# Nanobody substitutions against a TlpA family protein

The starting design is a 125-residue nanobody with no reliably predicted position on its target, a TlpA disulfide reductase family protein from Thermithiobacillus. Every structure and every effect on binding described here is computed, not measured.

Target: MRSKAIIWAPVIFLAGGLAGWFGHQAFQSPQPAPVSVMDSATDETSSVAPSVALPDLDGREVKLTDYKGKVLVVNLWASWCPPCQKETPEFVELQKELGGQGVQFVGIGVDEEEPIREFVARMGVNYPILLAGDQGDQILLDFGDTQGALPYTLVIDRSGKVRERHLGYYPQDELRQTLQGLIPEKA

Starting design: QVQLQESGGGLVQAGGSLRLSCAASGHTFNIDRMGWFRQAPGKEREFVGAIKLKSGSTSYADSVKDRFTISRDNAKNTVYLEMNNLKPEDTAVYYCAARGSDEPAGHLLLFAGYWGQGTQVTVSS

A model of the two together, with the target as the first chain:
């Protein structure tokens, strides 16, 4: 009953239909054109990577579309986050292992800049790190992290489609297996 | 602990203005950031804006940044959301959130430990 659960509890409690507000609303679409409406909304909102244009640690603007054609692992994290600290060395190893096969990790730090820089240096991060700045709350929501939990990882295939959303620590062997399945796919 | 109470919601015609208040009570001495989220029926929750209480620095979602202003009255432990040029798509329940300074540095309002019950804003066309 702490933090984010309090918001969801009042919303759910106040509206008897809110138990279905994200799933039920979709099922209660008007009669028989569910395919065209649902397909259009579903394809654009569920499988399309969010647009991102953020500075890297050198101040250069980076867009996720700059990496189109690669299997992209986008990781939302913060320097104070213990499971982020646990998984980051494993991501560094995977970037080294799989980068030559078209895998690209990108971290988005939803934290103050100086703690991010310290973390990156301490962990030896070998992939681009982008700064969310004052946009961090909206970026988390845009990526589908409506509970605001970290770490949060998107896996995006070579065509730019989101194939997985992973909340929390991402075990290295599971992520390796996912990426190995996506590497042979065409863009 | 901290309690947040929103007020000022209601019905307003498109193009109108409305001012929401969020009063914090309880152990407020270590609250360092407050702000607003909203959720329309059938839509995902959306960040509206935030204010750092010590500096007064504000940030806003792109959808509202030219129309909405967040301000504070630290003596009353209250933040305000002034909403101008309201549109029907601004119709939503508006939630106040507050973050304590004892939470991890850089922690976002989305991770805030304190939330209000929400206040309804309805903008008629």
């Amino acid at each position: 009953m702490r933090s984010k659960a309090i918001i969801w509890a009042p919303v759910i409690f106040l509206a008897g239909g809110l138990a279905g507000w994200f799933g039920h609303q979709a099922f209660q679409s008007p009669q028989p054109a569910p395919v065209s409406v649902m397909d259009s909304a579903t394809d654009e909102t569920s499988s399309v990577a969010p647009s991102v244009a953020l500075p890297d640690l050198d101040g250069r603007e980076v867009k996720l579309t700059d990496y189109k054609g690669k299997v992209l692992v986008v990781n939302l994290w913060a320097s104070w986050c213990p499971p982020c600290q646990k998984e980051t060395p494993e991501f560094v190893e995977l970037q080294k292992e799989l980068g030559g096969q078209g895998v690209q990790f990108v971290g988005i730090g939803v934290d103050e800049e100086e703690p991010i820089r310290e973390f990156v240096a301490r962990m030896g991060v070998n992939y681009p790190i982008l700064l969310a700045g004052d946009q961090g709350d909206q970026i988390l929501l845009d990526f589908g992290d409506t509970q605001g939990a970290l770490p949060y990882t998107l896996v995006i295939d070579r065509s730019g489609k989101v194939r997985e959303r992973h909340l929390g620590y991402y075990p290295q062997d599971e992520l390796r297996q996912t990426l190995q399945g996506l590497i042979p796919e065409k863009a | 602990q901290v309690q947040l109470q929103e007020s000022g919601g209601g019905l307003v015609q498109a193009g109108g203005s409305l001012r929401l208040s969020c009063a914090a009570s309880g152990h407020t001495f270590n609250i360092d950031r407050m702000g607003w989220f909203r959720q329309a029926p059938g839509k995902e929750r959306e960040f509206v804006g935030a204010i750092k209480l010590k500096s007064g620095s504000t940030s806003y979602a792109d959808s509202v940044k030219d129309r909405f202003t967040i301000s504070r009255d630290n003596a009353k432990n209250t933040v305000y959301l002034e909403m101008n040029n309201l549109k029907p798509e601004d119709t939503a329940v508006y939630y106040c959130a507050a973050r304590g300074s004892d939470e991890p540095a850089g922690h976002l309002l989305l991770f805030a430990g304190y939330w209000g019950q929400g206040t309804q804003v309805t903008v008629s066309s």

Numbering runs sequentially along each chain, without an antibody scheme, and residues are the binder's unless marked as the target's. Each mutant is made from, and compared with, the incumbent, the best design so far.

## L108I+L110A

Problem: What's the verdict on L108I+L110A?

Solution: Unfavourable, with weaker predicted binding. In CDR3, one leucine becomes its beta-branched isomer and another shrinks to a methyl side chain. Neither design has a dependable pose, so contacts cannot explain the result. The starting design remains the incumbent.

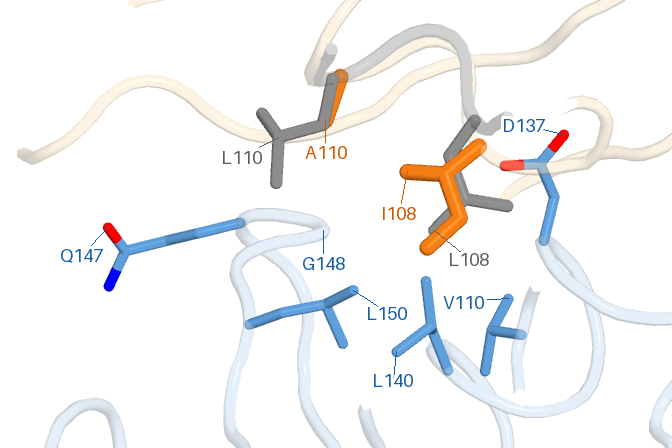
L108I+L110A near target V110, D137 and L140, with the old binder laid onto the new pose, old side chains in gray, new ones in orange and target residues in blue. In every panel, a dashed line is a polar contact in that particular model; the text follows the consensus of the predictions, so the two can differ.

## A105R+H107N

Problem: Is it true that A105R+H107N would leave binding unaffected?

Solution: No, predicted binding rises, and a definite pose emerges. In CDR3, R105 rests against target W80, while N107 grazes target V110 and E112. Arginine can cover an aromatic ring as alanine cannot, which may explain the gain, although either substitution could be responsible. Both are carried forward.

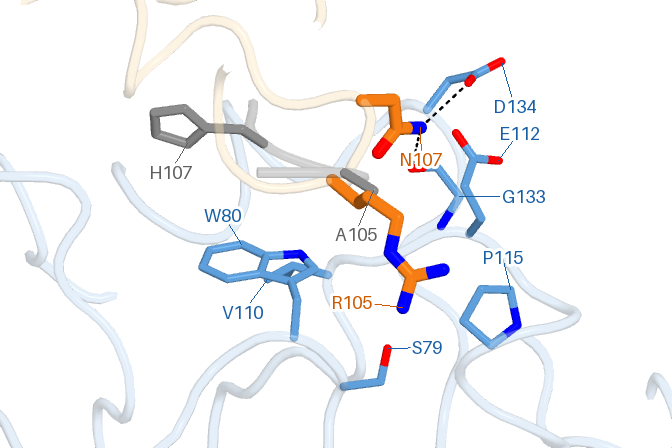
A105R+H107N near target W80, V110 and E112, with the old binder laid onto the new pose.

## S59T+L109P

Problem: How does S59T+L109P compare with the incumbent in predicted affinity?

Solution: It falls far short. In the incumbent, S59 of CDR2 brushes target D134, and the backbone of CDR3's L109 hydrogen-bonds to target D137. The mutant has no reliable pose. Proline lacks an amide hydrogen and restricts the backbone, so it plausibly disrupts that bond, though threonine's extra methyl may also matter. Neither substitution is kept.

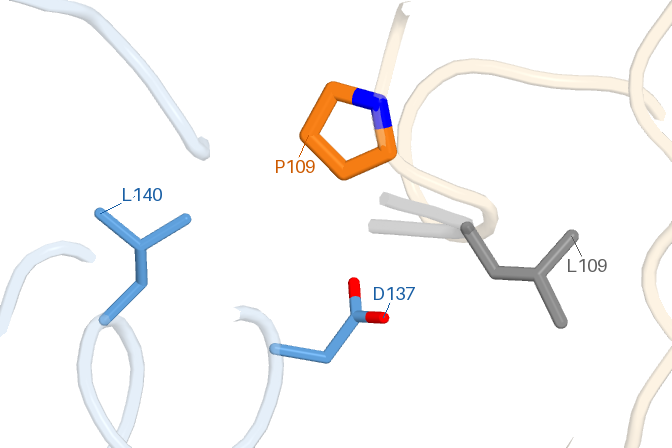
L109P near target D137 and L140, with the mutant laid onto the incumbent's pose.

## L110A+F111Y

Problem: What's the verdict on L110A+F111Y?

Solution: Unfavourable: modelled binding weakens, and the pose becomes uncertain. The incumbent's L110 bonds to target D137 through its backbone and nestles against target L140, L141 and G148. Next along CDR3, F111 lies on target G148, A149 and L150. Alanine removes nonpolar bulk and tyrosine adds a hydroxyl, and either could suit this largely hydrophobic surface poorly. The incumbent stands.

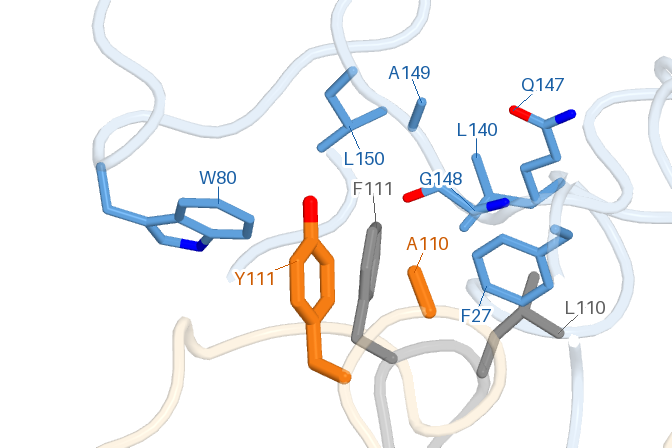
L110A+F111Y near target L140, G148, A149 and L150, with the mutant laid onto the incumbent's pose.

## N107S+L110Y

Problem: Would N107S+L110Y leave binding unchanged?

Solution: No, predicted binding drops sharply, and no clear pose remains. Serine shortens N107, which only skims target V110 and E112. Tyrosine puts a large ring where L110 fits against target L140, L141 and G148. Crowding there is a reasonable guess, but the pair does not isolate it. Both substitutions are dropped.

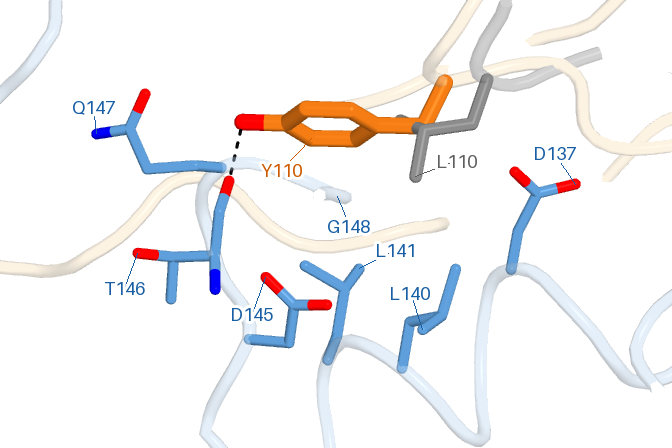
L110Y among target D137, L140, L141 and G148.

## K52R+F111L

Problem: How does the predicted affinity of K52R+F111L compare with the incumbent's?

Solution: It outperforms the incumbent by a wide margin. K52 in CDR2 has no consistent target contact, whereas R52 forms salt bridges with target E112 and D134. The charge is the same, so arginine's reach and broad guanidinium group probably allow the pairing. Meanwhile, L111 sits against target W80 and G148, where F111 meets target G148, A149 and L150.

The pose shifts, and both R33 in CDR1 and S59 gain hydrogen bonds to the backbone of target D134. Neither substitution can be credited alone, and both enter the new incumbent.

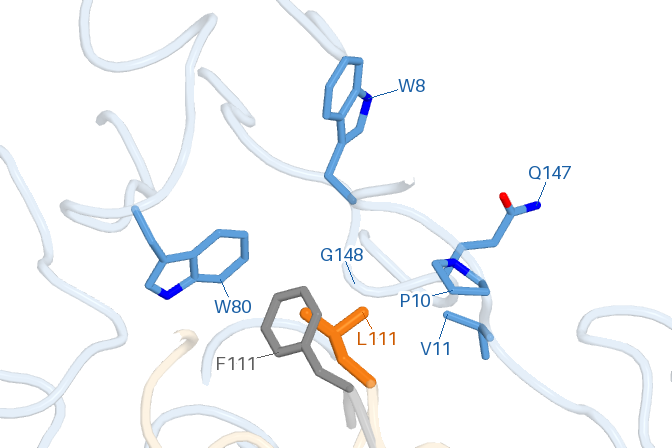
F111L near target W80, Q147 and G148, with the old binder laid onto the new pose.

## R105S+L111F

Problem: What's the verdict on R105S+L111F?

Solution: Strongly unfavourable, with much weaker predicted binding and no settled pose. Both original side chains lean on target W80, and R105 also makes a backbone hydrogen bond to it. Serine probably covers too little of the ring, while phenylalanine, tolerated earlier, may not fit the shifted pose. The incumbent is retained.

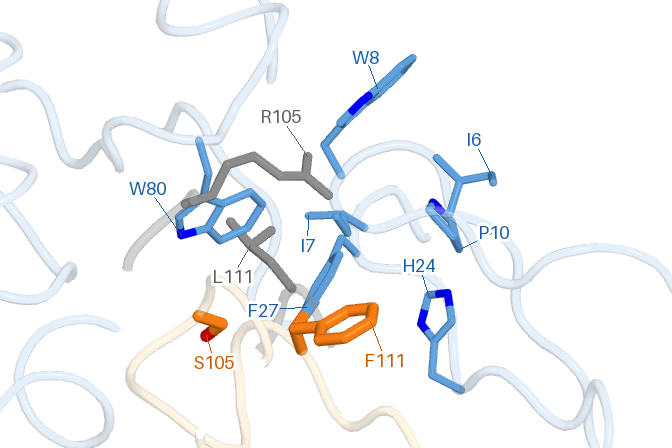
R105S+L111F near target W8, P10 and W80.

## R99K+L111Y

Problem: Is it true that R99K+L111Y would make no difference to binding?

Solution: No, computed binding falls steeply, and the binder can no longer be placed reliably. R99 in CDR3 has no lasting target contact, while L111 touches target W80 and G148. Tyrosine may be too bulky or polar there, although lysine could act indirectly through loop shape. Neither is kept.

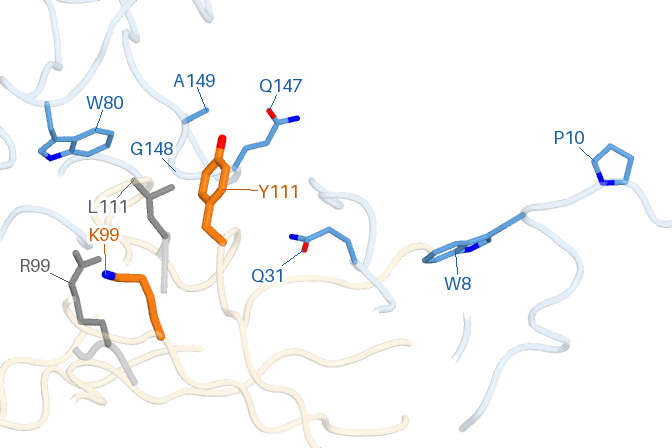
R99K+L111Y near target W80, Q147 and G148.

## L109K+L111Y

Problem: Where does L109K+L111Y stand against the incumbent in predicted affinity?

Solution: Far below it, with no dependable pose. Lysine can in principle preserve L109's backbone bond to target D137, but it adds charge to a hydrophobic stretch of CDR3. Tyrosine again replaces the leucine beside target W80 and G148. Every mutant carrying Y111 has lost ground, which makes it a suspect, though it never appears alone. The incumbent stays.

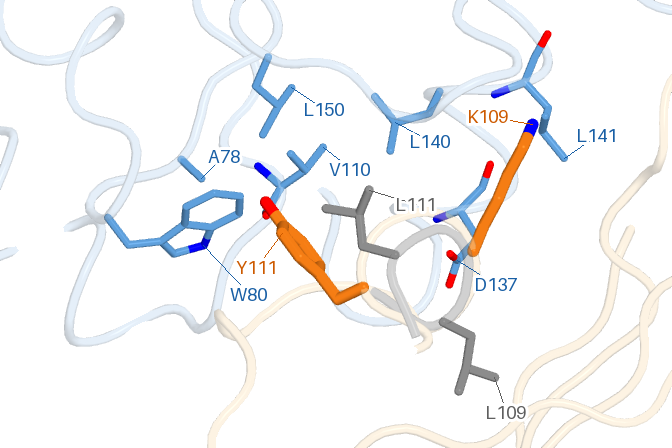
L109K+L111Y near target W80, D137 and L140, with the mutant laid onto the incumbent's pose.

## S57N+L110N

Problem: What's the verdict on S57N+L110N?

Solution: Very unfavourable: predicted binding is far weaker and the pose is unresolved. S57 in CDR2 makes only glancing contact with target D134, whereas L110 lies against target L140, L141 and G148. Asparagine is roughly leucine's shape but polar, so burying it there probably costs hydrogen bonds to water. S57N may share the blame, and both are discarded.

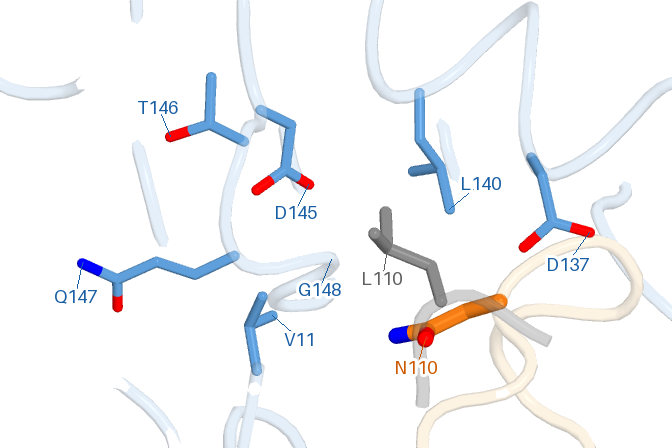
L110N near target D137, L140 and G148, with the mutant laid onto the incumbent's pose.

## R52I+P104L

Problem: Would binding be unaffected by R52I+P104L?

Solution: No, it is predicted to drop greatly, leaving no trustworthy pose. Isoleucine cannot replace R52's salt bridges to target E112 and D134. P104 only brushes target W80, but leucine there could loosen CDR3. Lost charge pairing and lost rigidity are both plausible causes. The incumbent holds.

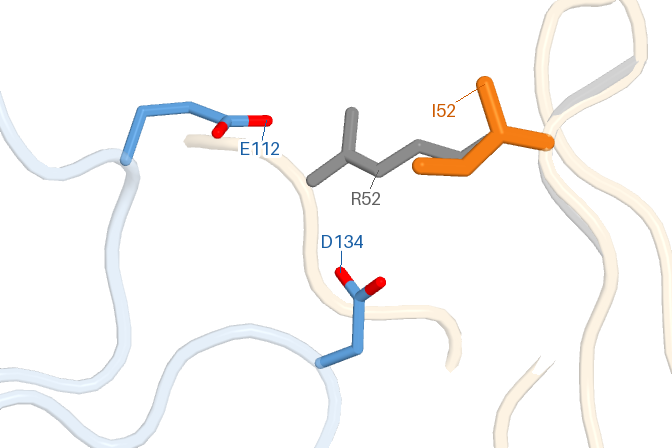
R52I near target E112 and D134, with the mutant laid onto the incumbent's pose.

## L108T

Problem: How does L108T compare with the incumbent in predicted affinity?

Solution: It outperforms the incumbent. The smaller, more polar threonine keeps leucine's contacts with target G136, D137 and L140 but gives up target V110. The pose shifts, and N107 now presses on target D111 and hydrogen-bonds to target E112, losing its bond to the backbone of target G133. R33 loses a salt bridge to target D137.

Less bulk may let CDR3 settle more favourably, outweighing those losses. L108T is carried forward.

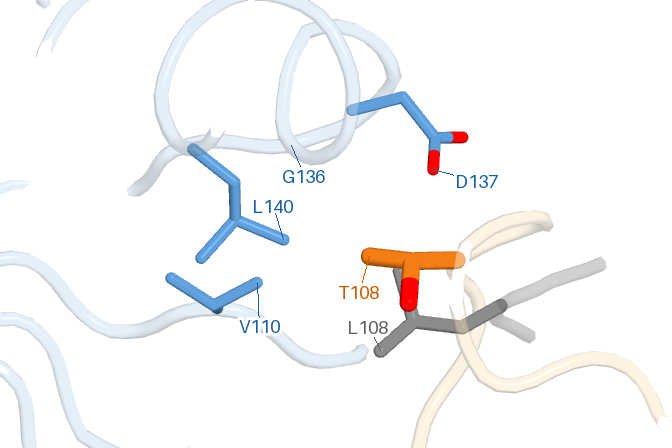
L108T beside target V110, G136, D137 and L140.

## R52N+R105M

Problem: What's the verdict on R52N+R105M?

Solution: Unfavourable, with far weaker modelled binding. N52 loses the salt bridges and merely grazes target D134. M105 only skims target W80 and V110, where arginine rests on the tryptophan. As the pose shifts, N107 loses its hold on target D111 and E112.

R33 regains its salt bridge to target D137, P104 meets target W80 and T108 meets target V110, but these gains apparently cannot compensate. Either substitution could drive the loss, and neither is kept.

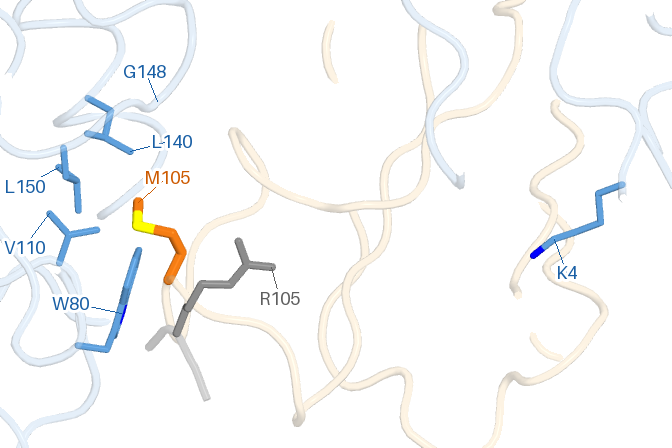
R105M near target W80, V110 and L140.

## R105Y

Problem: Is it true that R105Y would leave binding unaffected?

Solution: No, predicted binding drops. Tyrosine still lies against target W80 and also reaches target M1 in a shifted pose, so the contacts alone do not explain the loss. Arginine may offer a cation–π attraction to tryptophan that neutral side chains lack. R105 stays.

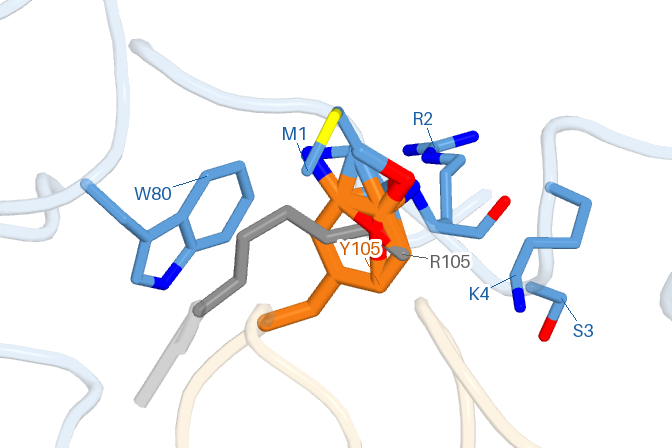
R105Y near target M1, K4 and W80.

## R33N

Problem: How does R33N measure up to the incumbent in predicted affinity?

Solution: It falls far short. R33 in CDR1 hydrogen-bonds to the backbone of target D134, whereas N33 bonds to target D137 in a different pose. Arginine's length and charge probably help orient the binder on this acidic surface, a role that a short, neutral amide may not fill. The incumbent is unchanged.

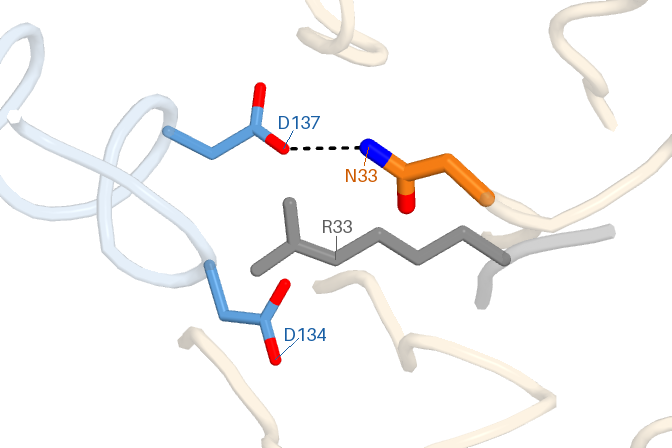
R33N beside target D134 and D137.

## What this target wants

The best design overall carries K52R+A105R+H107N+L108T+F111L. It is predicted to bind far better than the start, with a confidently modelled interface.

Final design: QVQLQESGGGLVQAGGSLRLSCAASGHTFNIDRMGWFRQAPGKEREFVGAIRLKSGSTSYADSVKDRFTISRDNAKNTVYLEMNNLKPEDTAVYYCAARGSDEPRGNTLLLAGYWGQGTQVTVSS

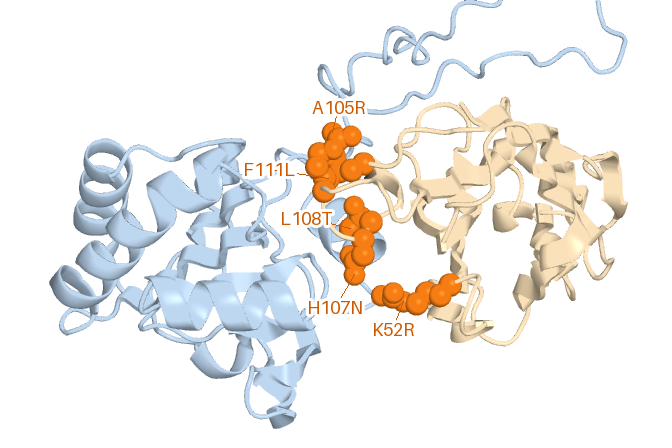
The final complex, with the target pale blue, the binder pale orange and side chains that differ from the start as orange spheres.

The predictions favour arginine at three positions: R52 to bridge target E112 and D134, R33 to reach the backbone of target D134, and R105 to cover target W80. They also favour compact polar residues mid-CDR3, with N107 at target D111 and E112, and T108 against the target helix at G136, D137 and L140.

Three leucines follow. L109 and L110 bond through their backbones to target D137, L110 covers target L140, L141 and G148, and L111 meets target W80. Framework contacts, untested here, complete the interface: F37 on target D137 and L141, F47 on target D137 and Q138, and E44 on target T146.

Single substitutions support R33, R105 and T108, while the other preferences rest on paired changes and are less certain. Within that limit, the predictions favour keeping the three arginines and avoiding proline or lysine at binder position 109, small, polar or bulky replacements at 110, and aromatic rings at 111.